# Shaping a nanobody against an AraC/XylS-type helix-turn-helix protein

The nanobody covered a mostly helical surface, with adjoining loops, on an HTH araC/xylS-type domain-containing protein from a Gammaproteobacteria bacterium. All structures and effects on binding described here were computed, not measured.

Target sequence: MSSIQQLISEVDLTMLSPIQLAQEQGMSRRTLERHLQSKFAVTPLQLQHYARIKNARKILINSKQSLAAIALECGYYDQAHFNNHFKEQTGETPEAYRHRKLDRLKN

Starting nanobody: QVQLQESGGGLVQAGGSLRLSCAASGSTFSDYPVTWYRQAPGKQREWVATMNPAGRTAYASSVEGRFTLSRDNAKNTVYLQMNSLKPEDTAVYYCNLWILLFNYWGQGTQVTVSS

Numbering runs sequentially along each chain, without an antibody numbering scheme. At the start, the binder's CDR2 loop lay over target Ala69, Leu72 and Tyr77, while binder Pro33, Tyr37 and Thr50 gathered around target Glu73. A hydrophobic stretch of CDR3 reached across target residues including Arg29, Glu33, Leu47 and Asn55. Each design made replacements in the parent sequence, meaning the best binder so far.

## The CDR3 tip and the CDR2 patch

The binder with leucine 100 to glutamine was a weaker predicted hit than the parent sequence. The leucine had rested against target Glu33, Leu47 and Gln48, whereas the variant could not be placed reliably. Glutamine's polar amide probably suited a site beside target Leu47 less well than a hydrocarbon did.

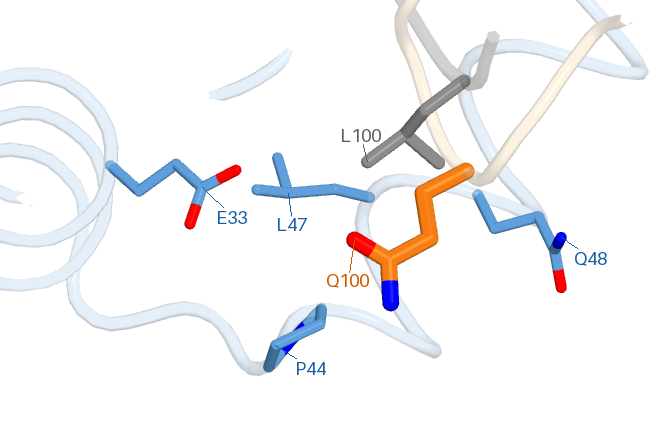
Leucine 100 (gray) to glutamine (orange), with target Glu33, Pro44, Leu47 and Gln48 in blue. Each close-up shows one of several predicted models, with close polar atoms joined by dashes; the description keeps to bonds found in a majority of the models.

After asparagine 52 to valine and arginine 56 to tryptophan, the modelled interface was plausibly far less stable. Binder Asn52 had hydrogen-bonded to the backbone of target Tyr76 and Tyr77, and binder Arg56 to target Tyr77. No dependable pose emerged. Valine's side chain cannot form hydrogen bonds and tryptophan is bulky and rigid, so either could have been responsible.

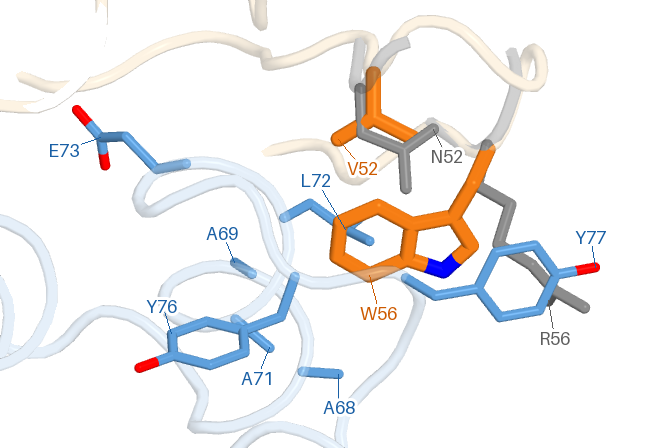
Asparagine 52 to valine and arginine 56 to tryptophan, overlaid on the parent pose near target Leu72, Tyr76 and Tyr77.

With asparagine 52 to tyrosine and leucine 100 to phenylalanine, binding was expected to decrease sharply. Aromatic rings replaced both the amide that held the target backbone and the leucine beside target Leu47. They may have crowded either site, but the variant's position was too uncertain to tell.

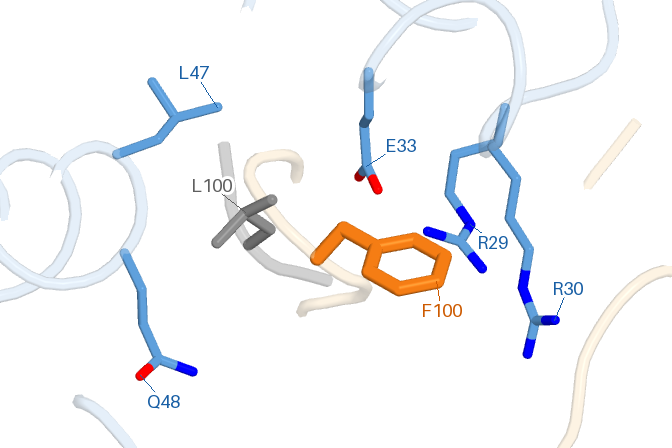
Leucine 100 to phenylalanine, overlaid on the parent pose near target Glu33, Leu47 and Gln48.

Following proline 33 to glutamine, alanine 58 to phenylalanine and isoleucine 99 to serine, predicted binding was greatly reduced. The proline had touched target Glu73 and Gly75, the alanine target Ala69, and the isoleucine target Arg29. Without a credible new pose, lost nonpolar packing and added bulk both remained possible explanations.

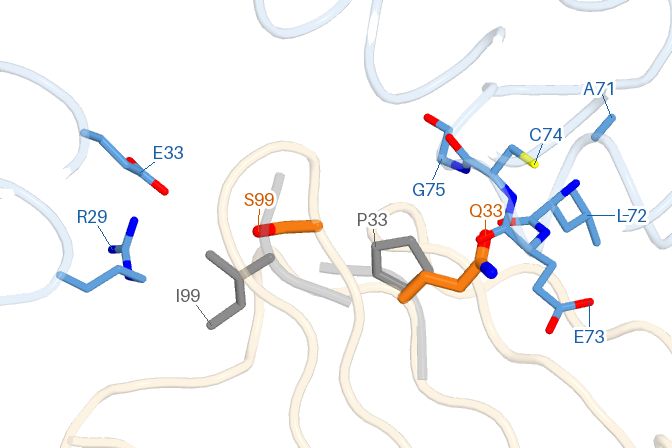
Proline 33 to glutamine and isoleucine 99 to serine, overlaid on the parent pose near target Arg29, Glu73 and Gly75.

## Around target Glu73 and Arg29

The tryptophan 98 to arginine variant was predicted to perform better than the parent sequence. Arginine kept the tryptophan's contact with target Asn55 and added a salt bridge to target Glu73, while binder Leu100 gained contact with target Ala51. Giving the acidic side chain a positive partner was the likely benefit. This design became the parent sequence.

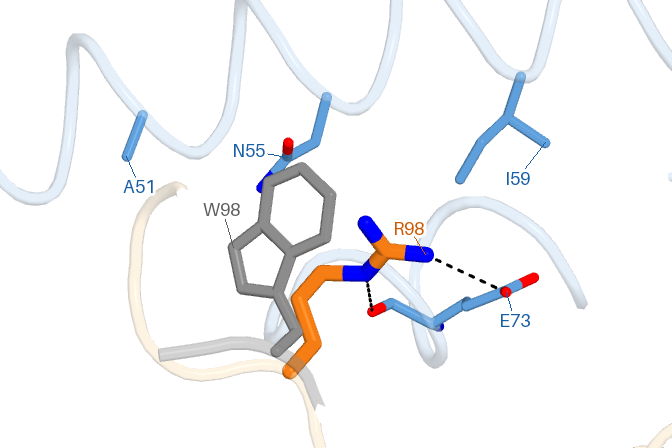
Tryptophan 98 to arginine, with target Ala51, Asn55, Ile59 and Glu73.

The binder with tyrosine 32 to histidine and threonine 35 to serine was a stronger predicted hit, and both replacements were kept. Before and after, binder position 32 had no lasting target contact and position 35 only grazed target Glu73. The contacts did not explain the gain.

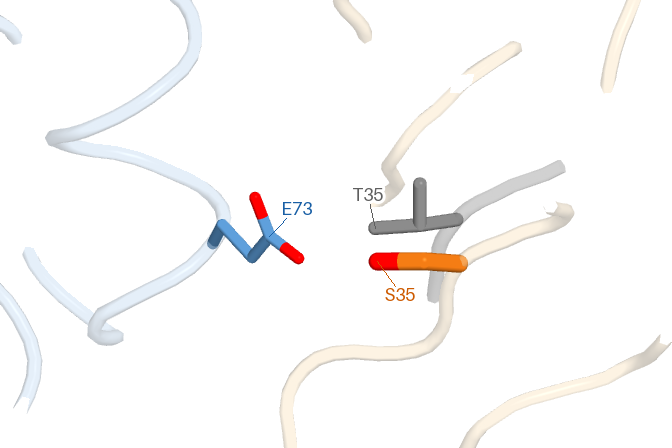
Threonine 35 to serine, with target Glu73.

After isoleucine 99 to tyrosine, the modelled interface was plausibly as stable as before. Tyrosine preserved the packing against target Arg29 and also leaned on target Glu33, forming a hydrogen bond with it. Such a bond can bring little net benefit because both partners must give up water. The parent sequence stayed unchanged.

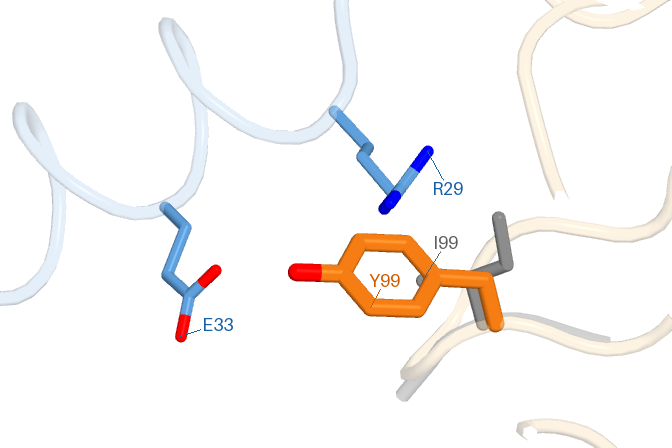
Isoleucine 99 to tyrosine, with target Arg29 and Glu33.

With threonine 50 to tyrosine, arginine 56 to methionine and isoleucine 99 to glutamate, binding was expected to fall steeply. The variant found no convincing placement. A large ring replaced the threonine beside target Leu72 and Glu73, the arginine bonded to target Tyr77 was gone, and a negative charge arrived near target Glu33. Any of these might have hurt.

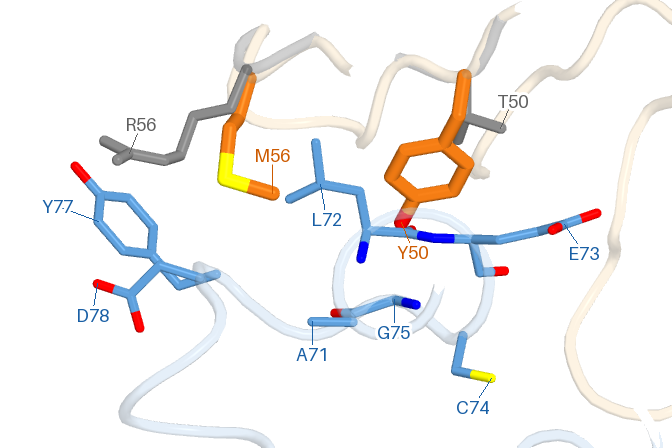
Threonine 50 to tyrosine and arginine 56 to methionine, overlaid on the parent pose near target Leu72, Glu73 and Tyr77.

Following valine 34 to isoleucine, isoleucine 99 to tyrosine and asparagine 103 to glutamine, predicted binding was enhanced. Binder Tyr99 again hydrogen-bonded to target Glu33, while Ile34 and Gln103 made no persistent contact with the target. Binder Arg98 shifted its packing from target Asn55 to Glu73 and lost a hydrogen bond to that glutamate's backbone. Since the tyrosine alone had made no clear difference, no single replacement could be credited. All three were carried forward.

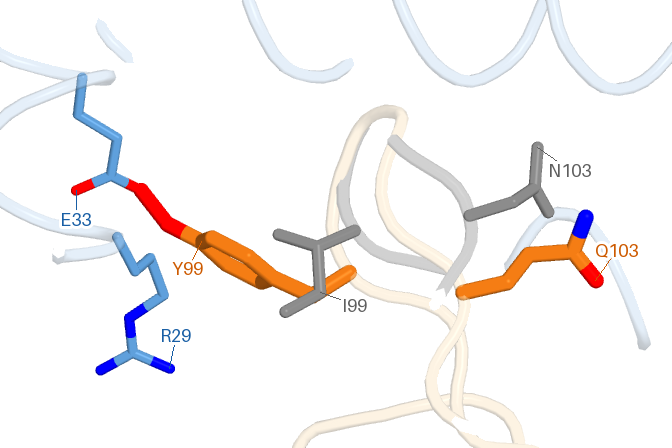
Isoleucine 99 to tyrosine and asparagine 103 to glutamine, with target Arg29 and Glu33.

## Packing against target Leu72, Leu32 and Ala51

The variant with threonine 50 to arginine and phenylalanine 102 to tyrosine was predicted to perform far worse than the parent sequence. The threonine had sat against target Leu72 and Glu73, and the phenylalanine against target Gln23 and Leu32. The new pose was unresolved. Arginine may have been too long despite its complementary charge, or the added hydroxyl may have fitted poorly.

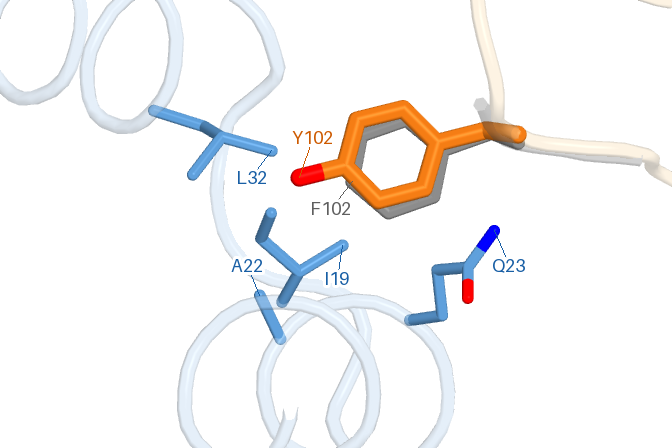
Phenylalanine 102 to tyrosine, overlaid on the parent pose near target Ile19, Gln23 and Leu32.

The binder with threonine 50 to phenylalanine, tyrosine 99 to arginine and phenylalanine 102 to glutamine was a much weaker predicted hit. It lacked a trustworthy pose. Possible causes included crowding at target Leu72, repulsion from target Arg29 and loss of the ring that had covered target Leu32.

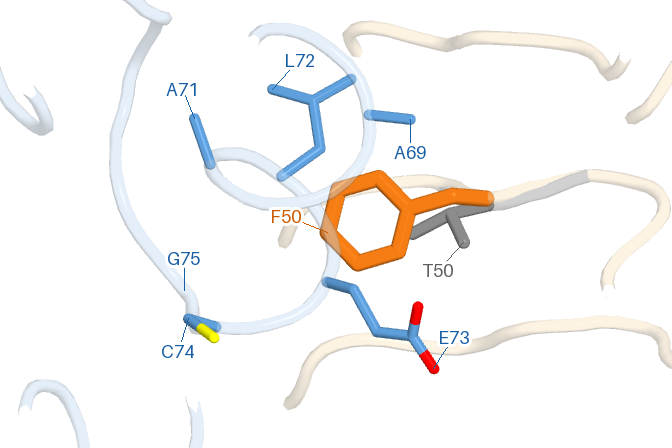
Threonine 50 to phenylalanine, overlaid on the parent pose near target Ala69, Leu72 and Glu73.

After arginine 56 to lysine, leucine 100 to glycine and leucine 101 to valine, the modelled interface was plausibly much less stable. Every side chain became shorter, and no clear binding arrangement remained. Lysine kept the charge but perhaps not the reach to target Tyr77, while trimming the leucines probably uncovered target Leu47, Ala51 and Lys54.

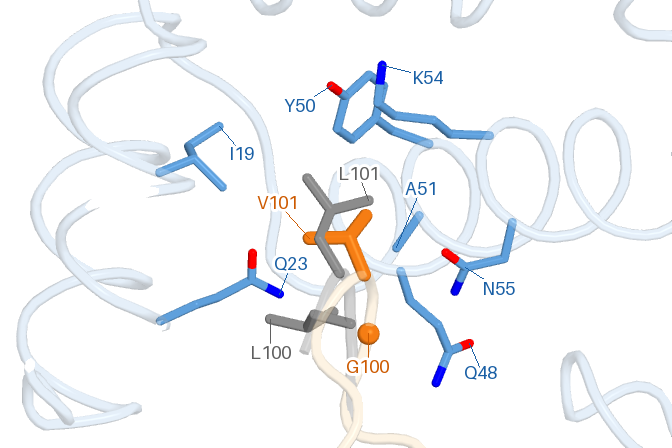
Leucine 100 to glycine and leucine 101 to valine, overlaid on the parent pose near target Gln48, Ala51 and Lys54.

With proline 33 to isoleucine and threonine 57 to tyrosine, binding was expected to decrease greatly. Binder Ile33 extended its contact beyond target Glu73 to Cys74 and Gly75, binder His32 gained a hydrogen bond to target Arg29, and position 57 still only skimmed target Leu72.

However, binder Thr50 lost its packing with target Leu72, binder Ala54 came away from target Tyr77, and binder Asn52 moved a hydrogen bond from the backbone of target Tyr77 to that of Leu72. The new contacts apparently came at the expense of how CDR2 was seated.

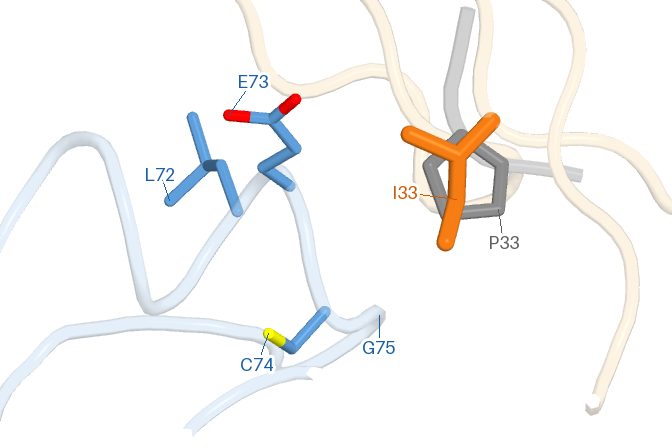
Proline 33 to isoleucine, with target Leu72, Glu73, Cys74 and Gly75.

Following threonine 57 to leucine, predicted binding was essentially unaltered. Both side chains merely brushed target Leu72, so the extra hydrophobic surface probably had little to cover. The replacement was not kept.

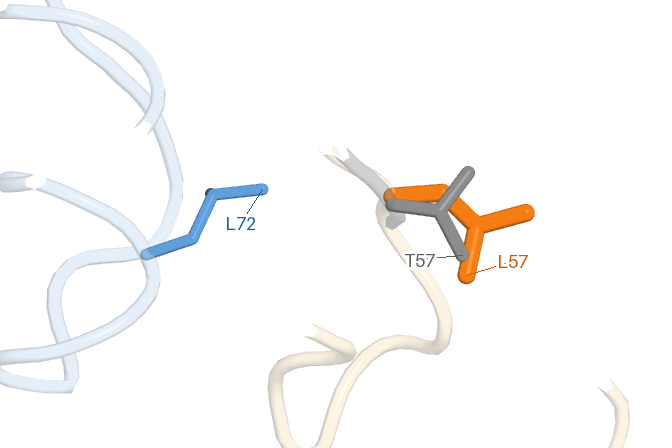
Threonine 57 to leucine beside target Leu72, with the parent binder overlaid on the new pose.

## CDR3 and the CDR1 margin

The variant with threonine 50 to aspartate, tyrosine 99 to lysine and leucine 100 to methionine was predicted to perform far worse than the parent sequence. Its placement was uncertain. In the parent geometry, aspartate would have approached target Glu73 and lysine target Arg29, pairing like charges, while methionine might have fitted more loosely against target Leu47.

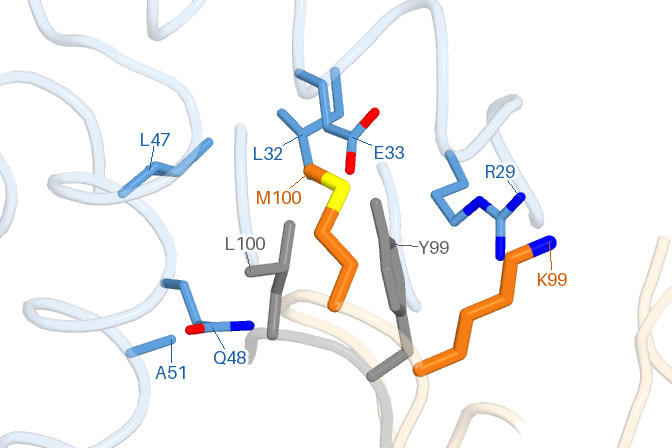
Tyrosine 99 to lysine and leucine 100 to methionine, overlaid on the parent pose near target Arg29, Glu33 and Leu47.

The binder with tyrosine 99 to methionine was a weaker predicted hit. Methionine lost the packing and hydrogen bond with target Glu33 and scarcely reached target Arg29. Isoleucine had earlier matched tyrosine without that bond, which suggested that firm contact with the arginine mattered more.

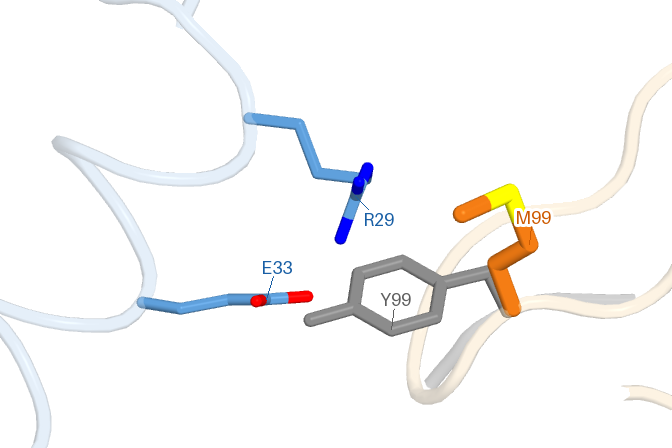
Tyrosine 99 to methionine, with target Arg29 and Glu33.

After phenylalanine 29 to valine, the modelled interface was plausibly about as stable as before. Neither residue consistently touched the target. Binder Leu100 lost contact with target Glu33 at no evident cost, and the parent sequence was retained.

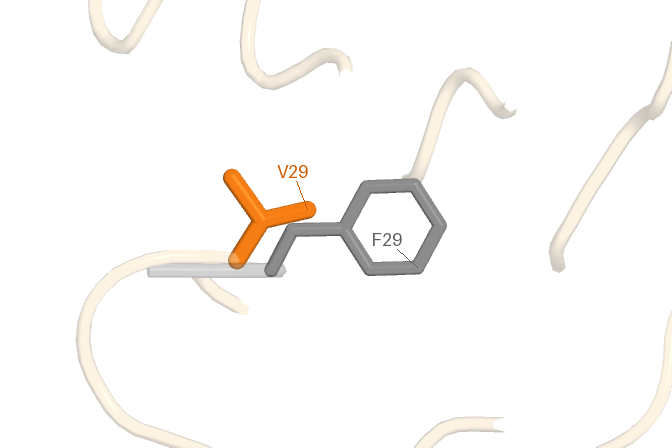
Phenylalanine 29 to valine, with no target residue near enough to draw.

With serine 35 to isoleucine, tyrosine 99 to leucine and phenylalanine 102 to leucine, binding was expected to drop far below that of the parent sequence. No reliable pose was found. The leucines may not have matched the rings' reach toward target Glu33, Gln23 and Leu32, or isoleucine may have crowded target Glu73.

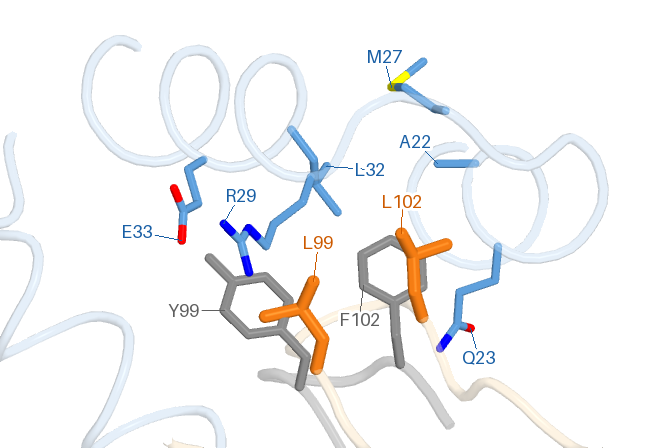
Tyrosine 99 and phenylalanine 102 each to leucine, overlaid on the parent pose near target Gln23, Arg29, Leu32 and Glu33.

Following serine 35 to threonine and leucine 100 to lysine, predicted binding was severely reduced. The binder could not be positioned with confidence. Threonine had been accommodated in earlier designs, so placing a charge against target Leu47 and Ala51 was a plausible cause, although the lysine was never tested alone.

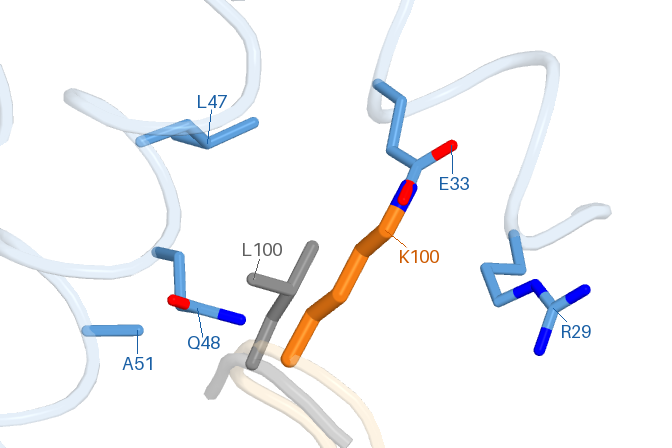
Leucine 100 to lysine, overlaid on the parent pose near target Glu33, Leu47, Gln48 and Ala51.

## The whole interface

The best design combined tyrosine 32 to histidine, valine 34 to isoleucine, threonine 35 to serine, tryptophan 98 to arginine, isoleucine 99 to tyrosine and asparagine 103 to glutamine. Its predicted binding was far better than the starting nanobody's, and its interface was modelled with moderate confidence.

Final nanobody: QVQLQESGGGLVQAGGSLRLSCAASGSTFSDHPISWYRQAPGKQREWVATMNPAGRTAYASSVEGRFTLSRDNAKNTVYLQMNSLKPEDTAVYYCNLRYLLFQYWGQGTQVTVSS

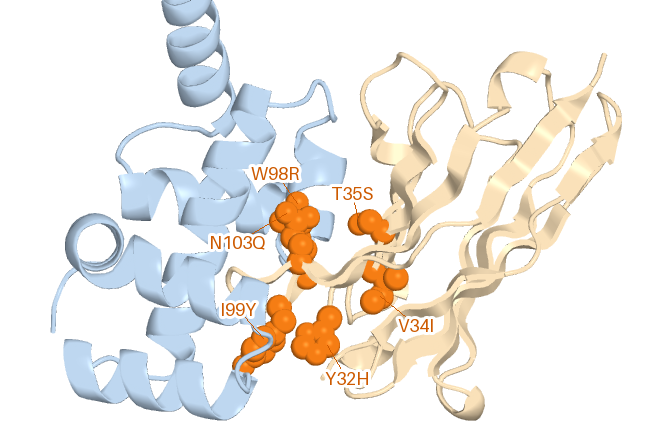
The final complex, with the target in pale blue, the binder in pale orange and side chains that differ from the start as orange spheres.

In CDR3, the predictions favored arginine at binder position 98 to pair with target Glu73, and a side chain at 99 that lay firmly against target Arg29, as tyrosine and isoleucine did. They favored leucine at 100 against target Leu47, Gln48 and Ala51. Binder Leu101 and Phe102 continued this hydrophobic stretch, though they were only replaced alongside other residues.

Across the rest of the interface, the favored designs kept compact residues at binder positions 33, 50 and 58, with Asn52 and Arg56 hydrogen-bonding to the target loop around Tyr77. In the binder framework, Tyr37 bonded to target Glu73 and Trp47 covered target Gln65 and Ala69, but neither was varied.

The predictions disfavored glutamine at binder position 100 and methionine at 99. With less certainty, because the replacements came in groups, they also argued against bulk or charge at 50, losing the amide at 52, a charge at 100, and new contacts that unseated CDR2 from target Leu72 and Tyr77.